# Side-chain swaps in a minibinder against an OmpR/PhoB-type domain

The target is an OmpR/PhoB-type domain-containing protein from Erwiniaceae.

Target sequence: MLSVEQCEKILDIENIHYGTFFNLDCQMNTLEIPCKKLTISLSETQKRLLICLTQKINNKRDIINIVWYENHQCVRDNNYHQLVFQLRALLQRNQLPTNILITVPYYGLKINEPLLRKIEAEALHHDPAPLASQNNVTDKDNKPSLKQWLLNAIR

Starting binder sequence: SDELAEKFGVTEESFKQDALGFGDPADFLKFLLQQVAAIEDPEDREQAFKYVMSLFYKYYFENQ

Every structure and binding outcome here is predicted by computation, and none has been measured.

## p.Gln17Asp

What happens when Gln17, in the binder's second helix, becomes a shorter, acidic aspartate?

Result: The mutant is a far poorer predicted binder than its parent, the starting design. Gln17 lies against target Arg88 and hydrogen-bonds with the backbone of target Thr103, whereas the mutant cannot be placed reliably. Aspartate probably lacks the reach and the side-chain hydrogen-bond donor needed here.

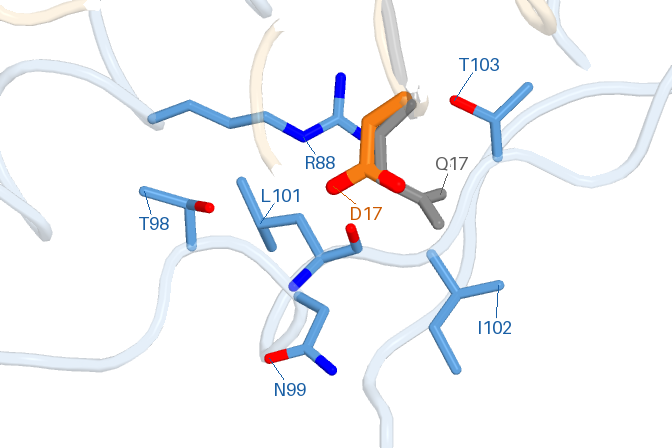
p.Gln17Asp overlaid on the parent's pose, with the old side chain gray, the new one orange and target residues, including Arg88 and Thr103, blue. Each close-up shows one of several predicted models, with close polar atoms joined by dashes; the text follows the consensus of the predictions, so the two can differ.

## p.Leu20Phe

How does an aromatic ring fare in place of Leu20, further along that helix?

Result: The swap is expected to hurt badly. Leu20 rests on Thr103 in a target strand, and with phenylalanine no convincing complex emerges. The rigid ring may be too bulky for this spot.

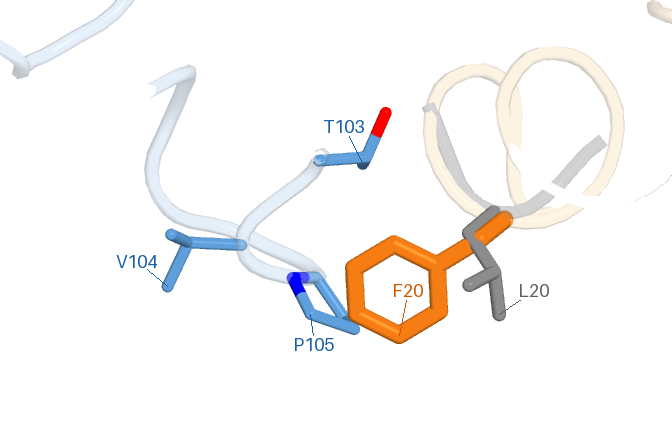
p.Leu20Phe overlaid on the parent's pose, beside target Thr103, Val104 and Pro105.

## p.Gln34Leu

What if polar Gln34, in the binder's third helix, becomes hydrophobic leucine?

Result: This is predicted to impair binding. Gln34 only grazes target Asn78, while leucine finds no lasting partner and the binder shifts. A polar neighbor may suit Asn78 better, though so faint a contact is thin evidence.

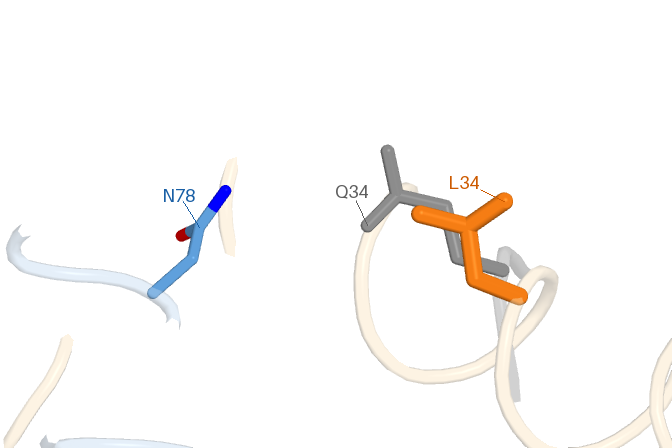
p.Gln34Leu, shown with target Asn78.

## p.Ile39Glu

What does a negative charge do at Ile39, in a binder loop?

Result: Predicted binding is about the same, and the parent stays. Neither side chain engages the target steadily, which may explain the tolerance. The binder moves and brings its Gln35 against target Phe85, without evident benefit.

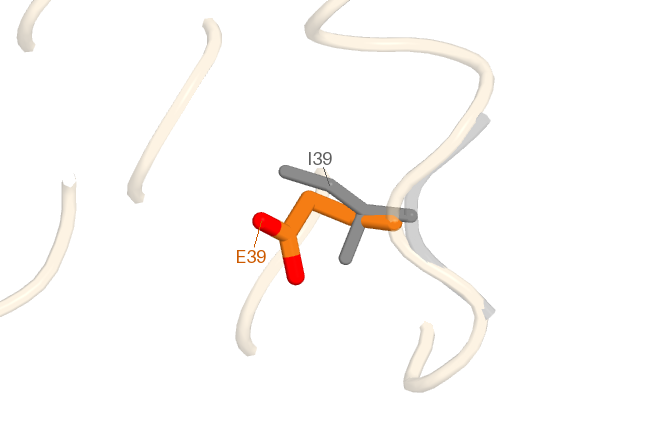
p.Ile39Glu with the parent overlaid on the new pose and no target residue near enough to draw.

## p.Gly21Asp

What follows when Gly21, in the binder's second helix, gains an acidic side chain?

Result: A much poorer predicted binder emerges. Glycine just brushes target His81 and Thr103, and the aspartate mutant has no dependable docking position. There may be too little room for a side chain, especially a charged one that needs water around it.

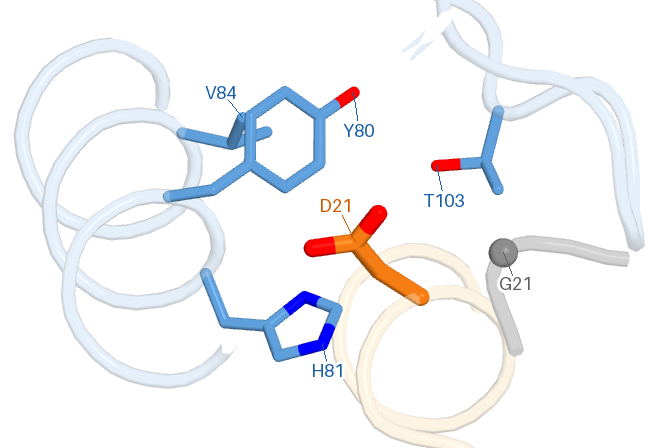
p.Gly21Asp among target Tyr80, His81, Val84 and Thr103.

## p.Lys7Leu

How does the binder respond to leucine in place of Lys7, in its first helix?

Result: The swap is expected to make little difference and is not kept. A marginal contact between Lys7 and target Leu150 disappears, and the repositioned binder sets its Gln35 against target Phe85. The lysine seems to contribute little.

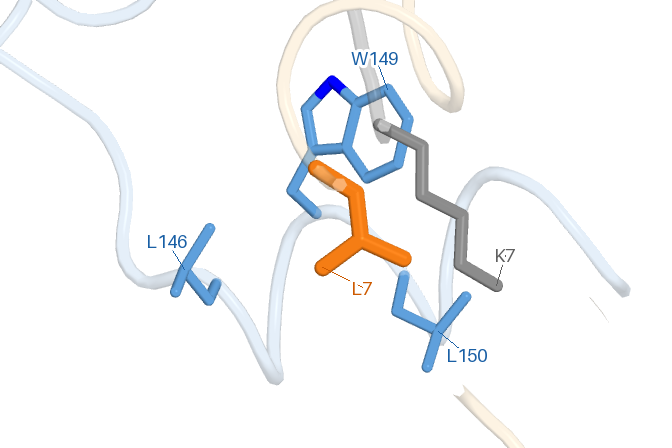
p.Lys7Leu, shown with target Leu146, Trp149 and Leu150.

## p.Ser14Gln

What if Ser14, in the binder's second helix, grows into glutamine?

Result: The change is predicted to impair binding severely. Ser14 nestles against Thr98 in a target loop and makes a backbone hydrogen bond with it. With glutamine the binder's placement becomes uncertain, suggesting that this close approach needs a small residue.

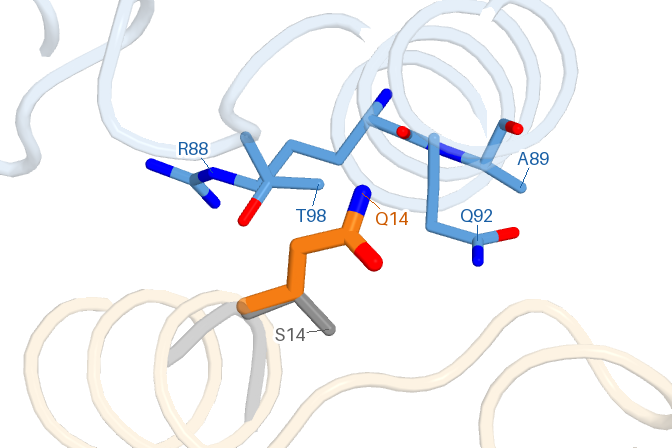
p.Ser14Gln overlaid on the parent's pose, near target Arg88, Gln92 and Thr98.

## p.Phe22Val

How does small, branched valine compare with Phe22, in the loop after the binder's second helix?

Result: Valine makes a far poorer predicted binder. Phe22 leans on His81 in a target helix, but the mutant finds no well-defined position. Valine probably cannot replace the broad face that the ring offers histidine.

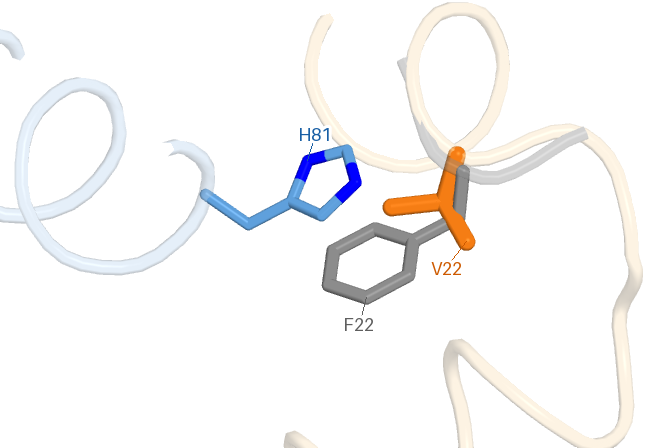
p.Phe22Val overlaid on the parent's pose, next to target His81.

## p.Gly9Ser

What comes of putting serine at Gly9, in the loop after the binder's first helix?

Result: The swap is predicted to improve binding, and this mutant becomes the parent. Gly9 only skims target Ala89 and Gln92, whereas serine settles against Ala89. The binder also shifts, and its Gln35 gains a hydrogen bond to target Gln82. Either contact could contribute, as could a less flexible loop.

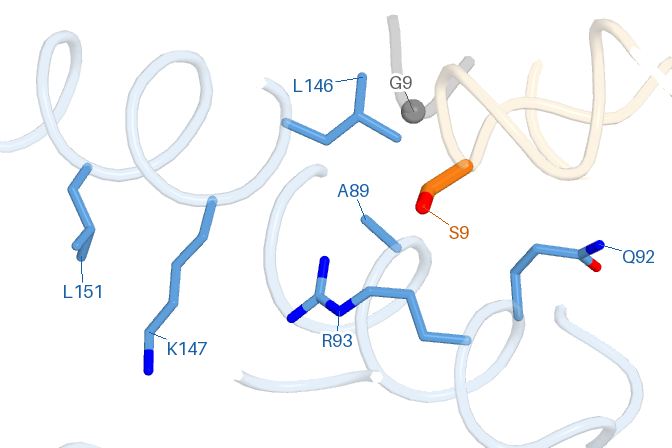
p.Gly9Ser with nearby target residues, including Ala89, Gln92 and Arg93.

## p.Gln35Asn

What happens when Gln35, in the binder's third helix, is shortened to asparagine?

Result: This is a better predicted binder, so Asn35 joins Ser9 in the parent. The shorter amide keeps the hydrogen bond to target Gln82 and gives up contact with target Trp149, while binder Leu20 now reaches target Pro105. Making that bond with a less flexible side chain may allow a snugger fit.

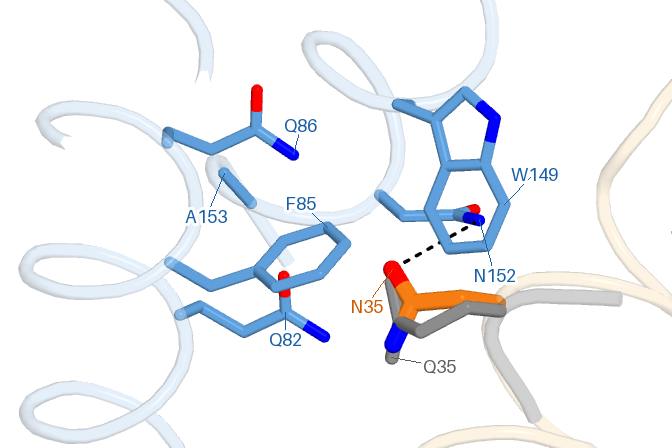
p.Gln35Asn with target residues including Gln82, Phe85 and Trp149.

## p.Phe22Tyr

What does adding a hydroxyl to the ring of binder Phe22 do?

Result: It is expected to hurt greatly. Tyrosine still meets target His81 and adds a hydrogen bond to target Asn78, but binder Leu20 loses touch with target Pro105. Accommodating the hydroxyl may disturb nearby packing by more than the new bond repays.

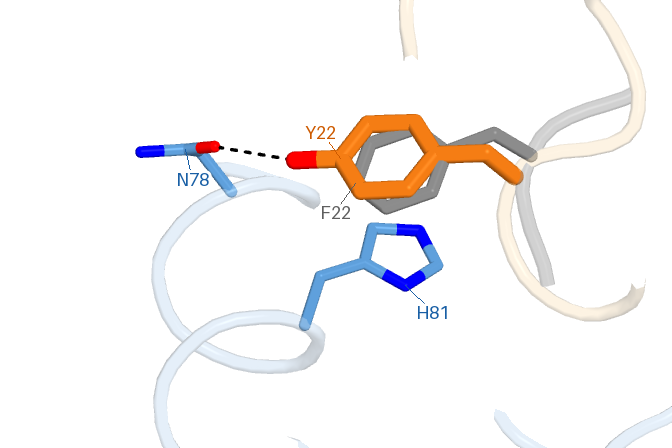
p.Phe22Tyr beside target Asn78 and His81.

## p.Gln17Leu

How does leucine, similar in size but nonpolar, fare in place of binder Gln17?

Result: The mutant is a much poorer predicted binder. In the parent, Gln17 fits against target Arg88 and Ile102 and hydrogen-bonds to the Thr103 backbone. Leucine, like aspartate, leaves no reliable complex, which points to a need for glutamine's amide.

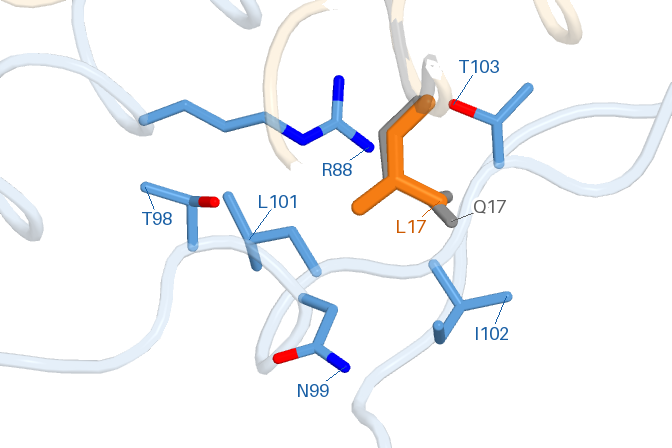
p.Gln17Leu overlaid on the parent's pose, near target Arg88, Ile102 and Thr103.

## p.Ala38Thr

What if Ala38, in the binder's third helix, becomes threonine?

Result: Predicted binding is essentially unchanged, so alanine stays. Alanine has no regular partner, while threonine touches and hydrogen-bonds to target Asn152. A bond outside the main site may merely replace one with water.

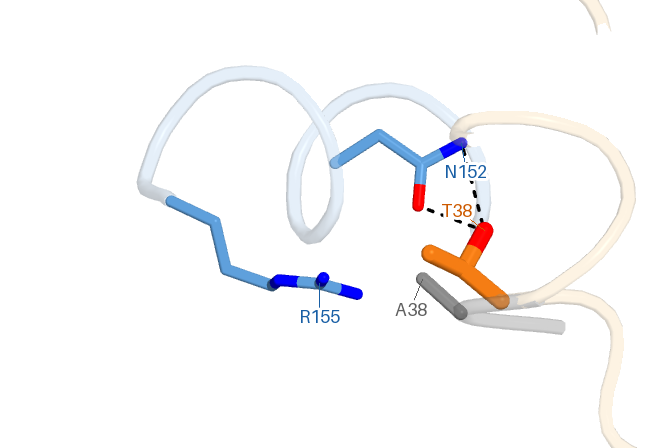
p.Ala38Thr beside target Asn152 and Arg155.

## p.Phe22Met

How does flexible, hydrophobic methionine compare with the binder's Phe22?

Result: Methionine is predicted to impair binding sharply. The ring that lay on target His81 is gone, and the binder cannot be positioned with confidence. Together with valine and tyrosine, this suggests a preference for a flat ring with no polar tip.

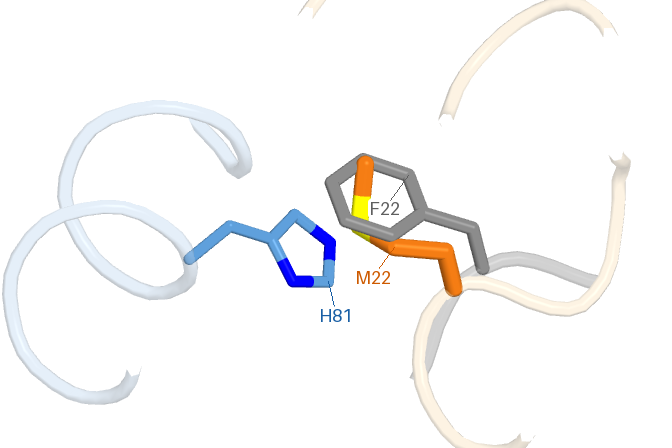
p.Phe22Met overlaid on the parent's pose, next to target His81.

## p.Asp18Glu

What follows when Asp18, in the binder's second helix, lengthens but keeps its charge?

Result: The swap is expected to hurt a great deal. Glutamate retains aspartate's contact with target Phe85 and its salt bridge to target Arg88, and adds packing against that arginine, but the binder moves. The contacts alone do not explain the loss; the extra length may push the interface out of register.

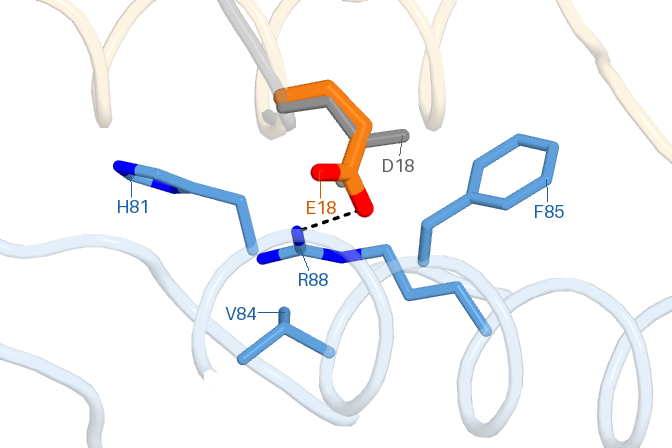
p.Asp18Glu among target His81, Val84, Phe85 and Arg88.

## p.Glu13Leu

What happens when acidic Glu13, in the same binder helix, becomes leucine?

Result: Leucine gives a far poorer predicted binder. Glu13 lies along Asn99 in a target loop, and the mutant has no trustworthy bound arrangement. This polar patch may favor a polar partner, although no specific bond accounts for the effect.

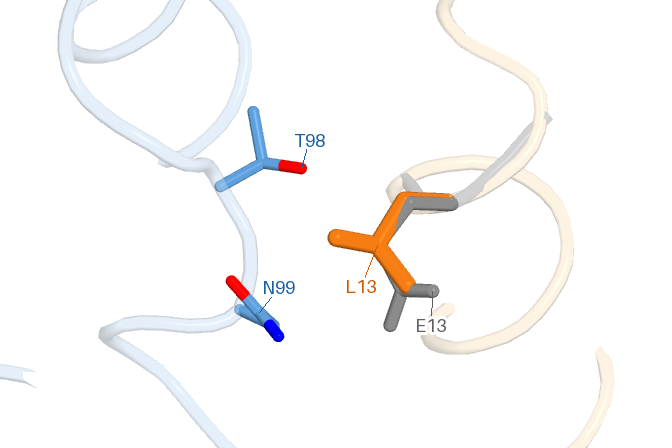
p.Glu13Leu overlaid on the parent's pose, beside target Thr98 and Asn99.

## p.Gly21Asp with Ser9 and Asn35 present

How does aspartate fare at binder position 21 in the current parent?

Result: Again it is predicted to impair binding severely. Gly21 still sits at the edge of contact with target His81 and Thr103, and aspartate leaves the docking unresolved. The same outcome in both parents supports the idea that space here is tight.

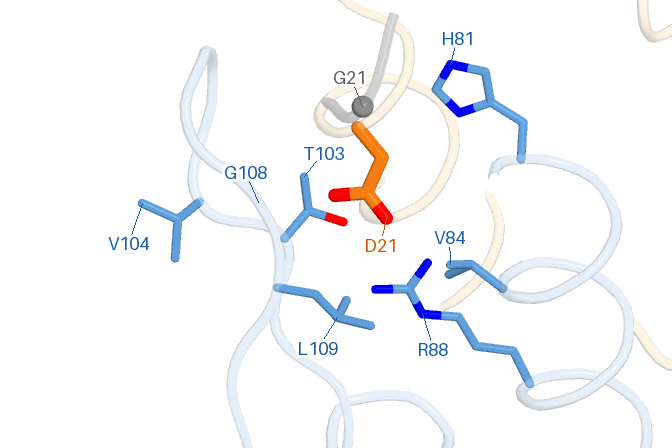
p.Gly21Asp overlaid on the parent's pose, near target His81, Val84, Arg88 and Thr103.

## p.Gly9Ser + p.Gln35Asn

The best design overall carries p.Gly9Ser + p.Gln35Asn. It is a far better predicted binder than the start, and its interface is modelled with confidence.

Final binder sequence: SDELAEKFSVTEESFKQDALGFGDPADFLKFLLQNVAAIEDPEDREQAFKYVMSLFYKYYFENQ

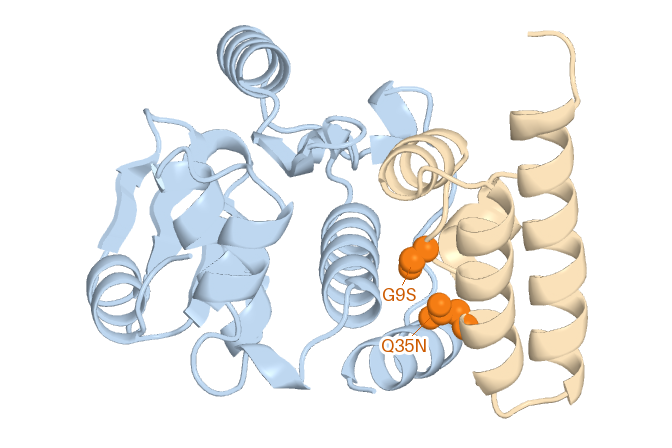
The whole final complex, with the target pale blue, the binder pale orange and the changed side chains, Ser9 and Asn35, as orange spheres.

## What does this target want from a binder?

The predictions favor a closely fitted second helix. Its polar Glu13 meets target Asn99, small Ser14 meets target Thr98, and the amide of Gln17 bonds to the backbone of target Thr103. Short, acidic Asp18 pairs with target Arg88, and aliphatic Leu20 covers target Thr103 and Pro105.

Along the target's helix, they favor binder Phe22 on His81, binder Ser9 on Ala89, and the short amide of binder Asn35 bonded to Gln82. Binder Val10 and Phe31 add hydrophobic contact with target Phe85, and binder Thr11 touches target Gln92, though no swap tests these positions.

In the binder, the predictions argue against enlarging Ser14, Asp18 or Leu20, putting aspartate at Gln17 or Gly21, putting leucine at Glu13, Gln17 or Gln34, and replacing Phe22 with valine, methionine or tyrosine. An added hydrogen bond does not by itself improve predicted binding, and the modelled gains come from small adjustments that leave the second helix and Phe22 intact.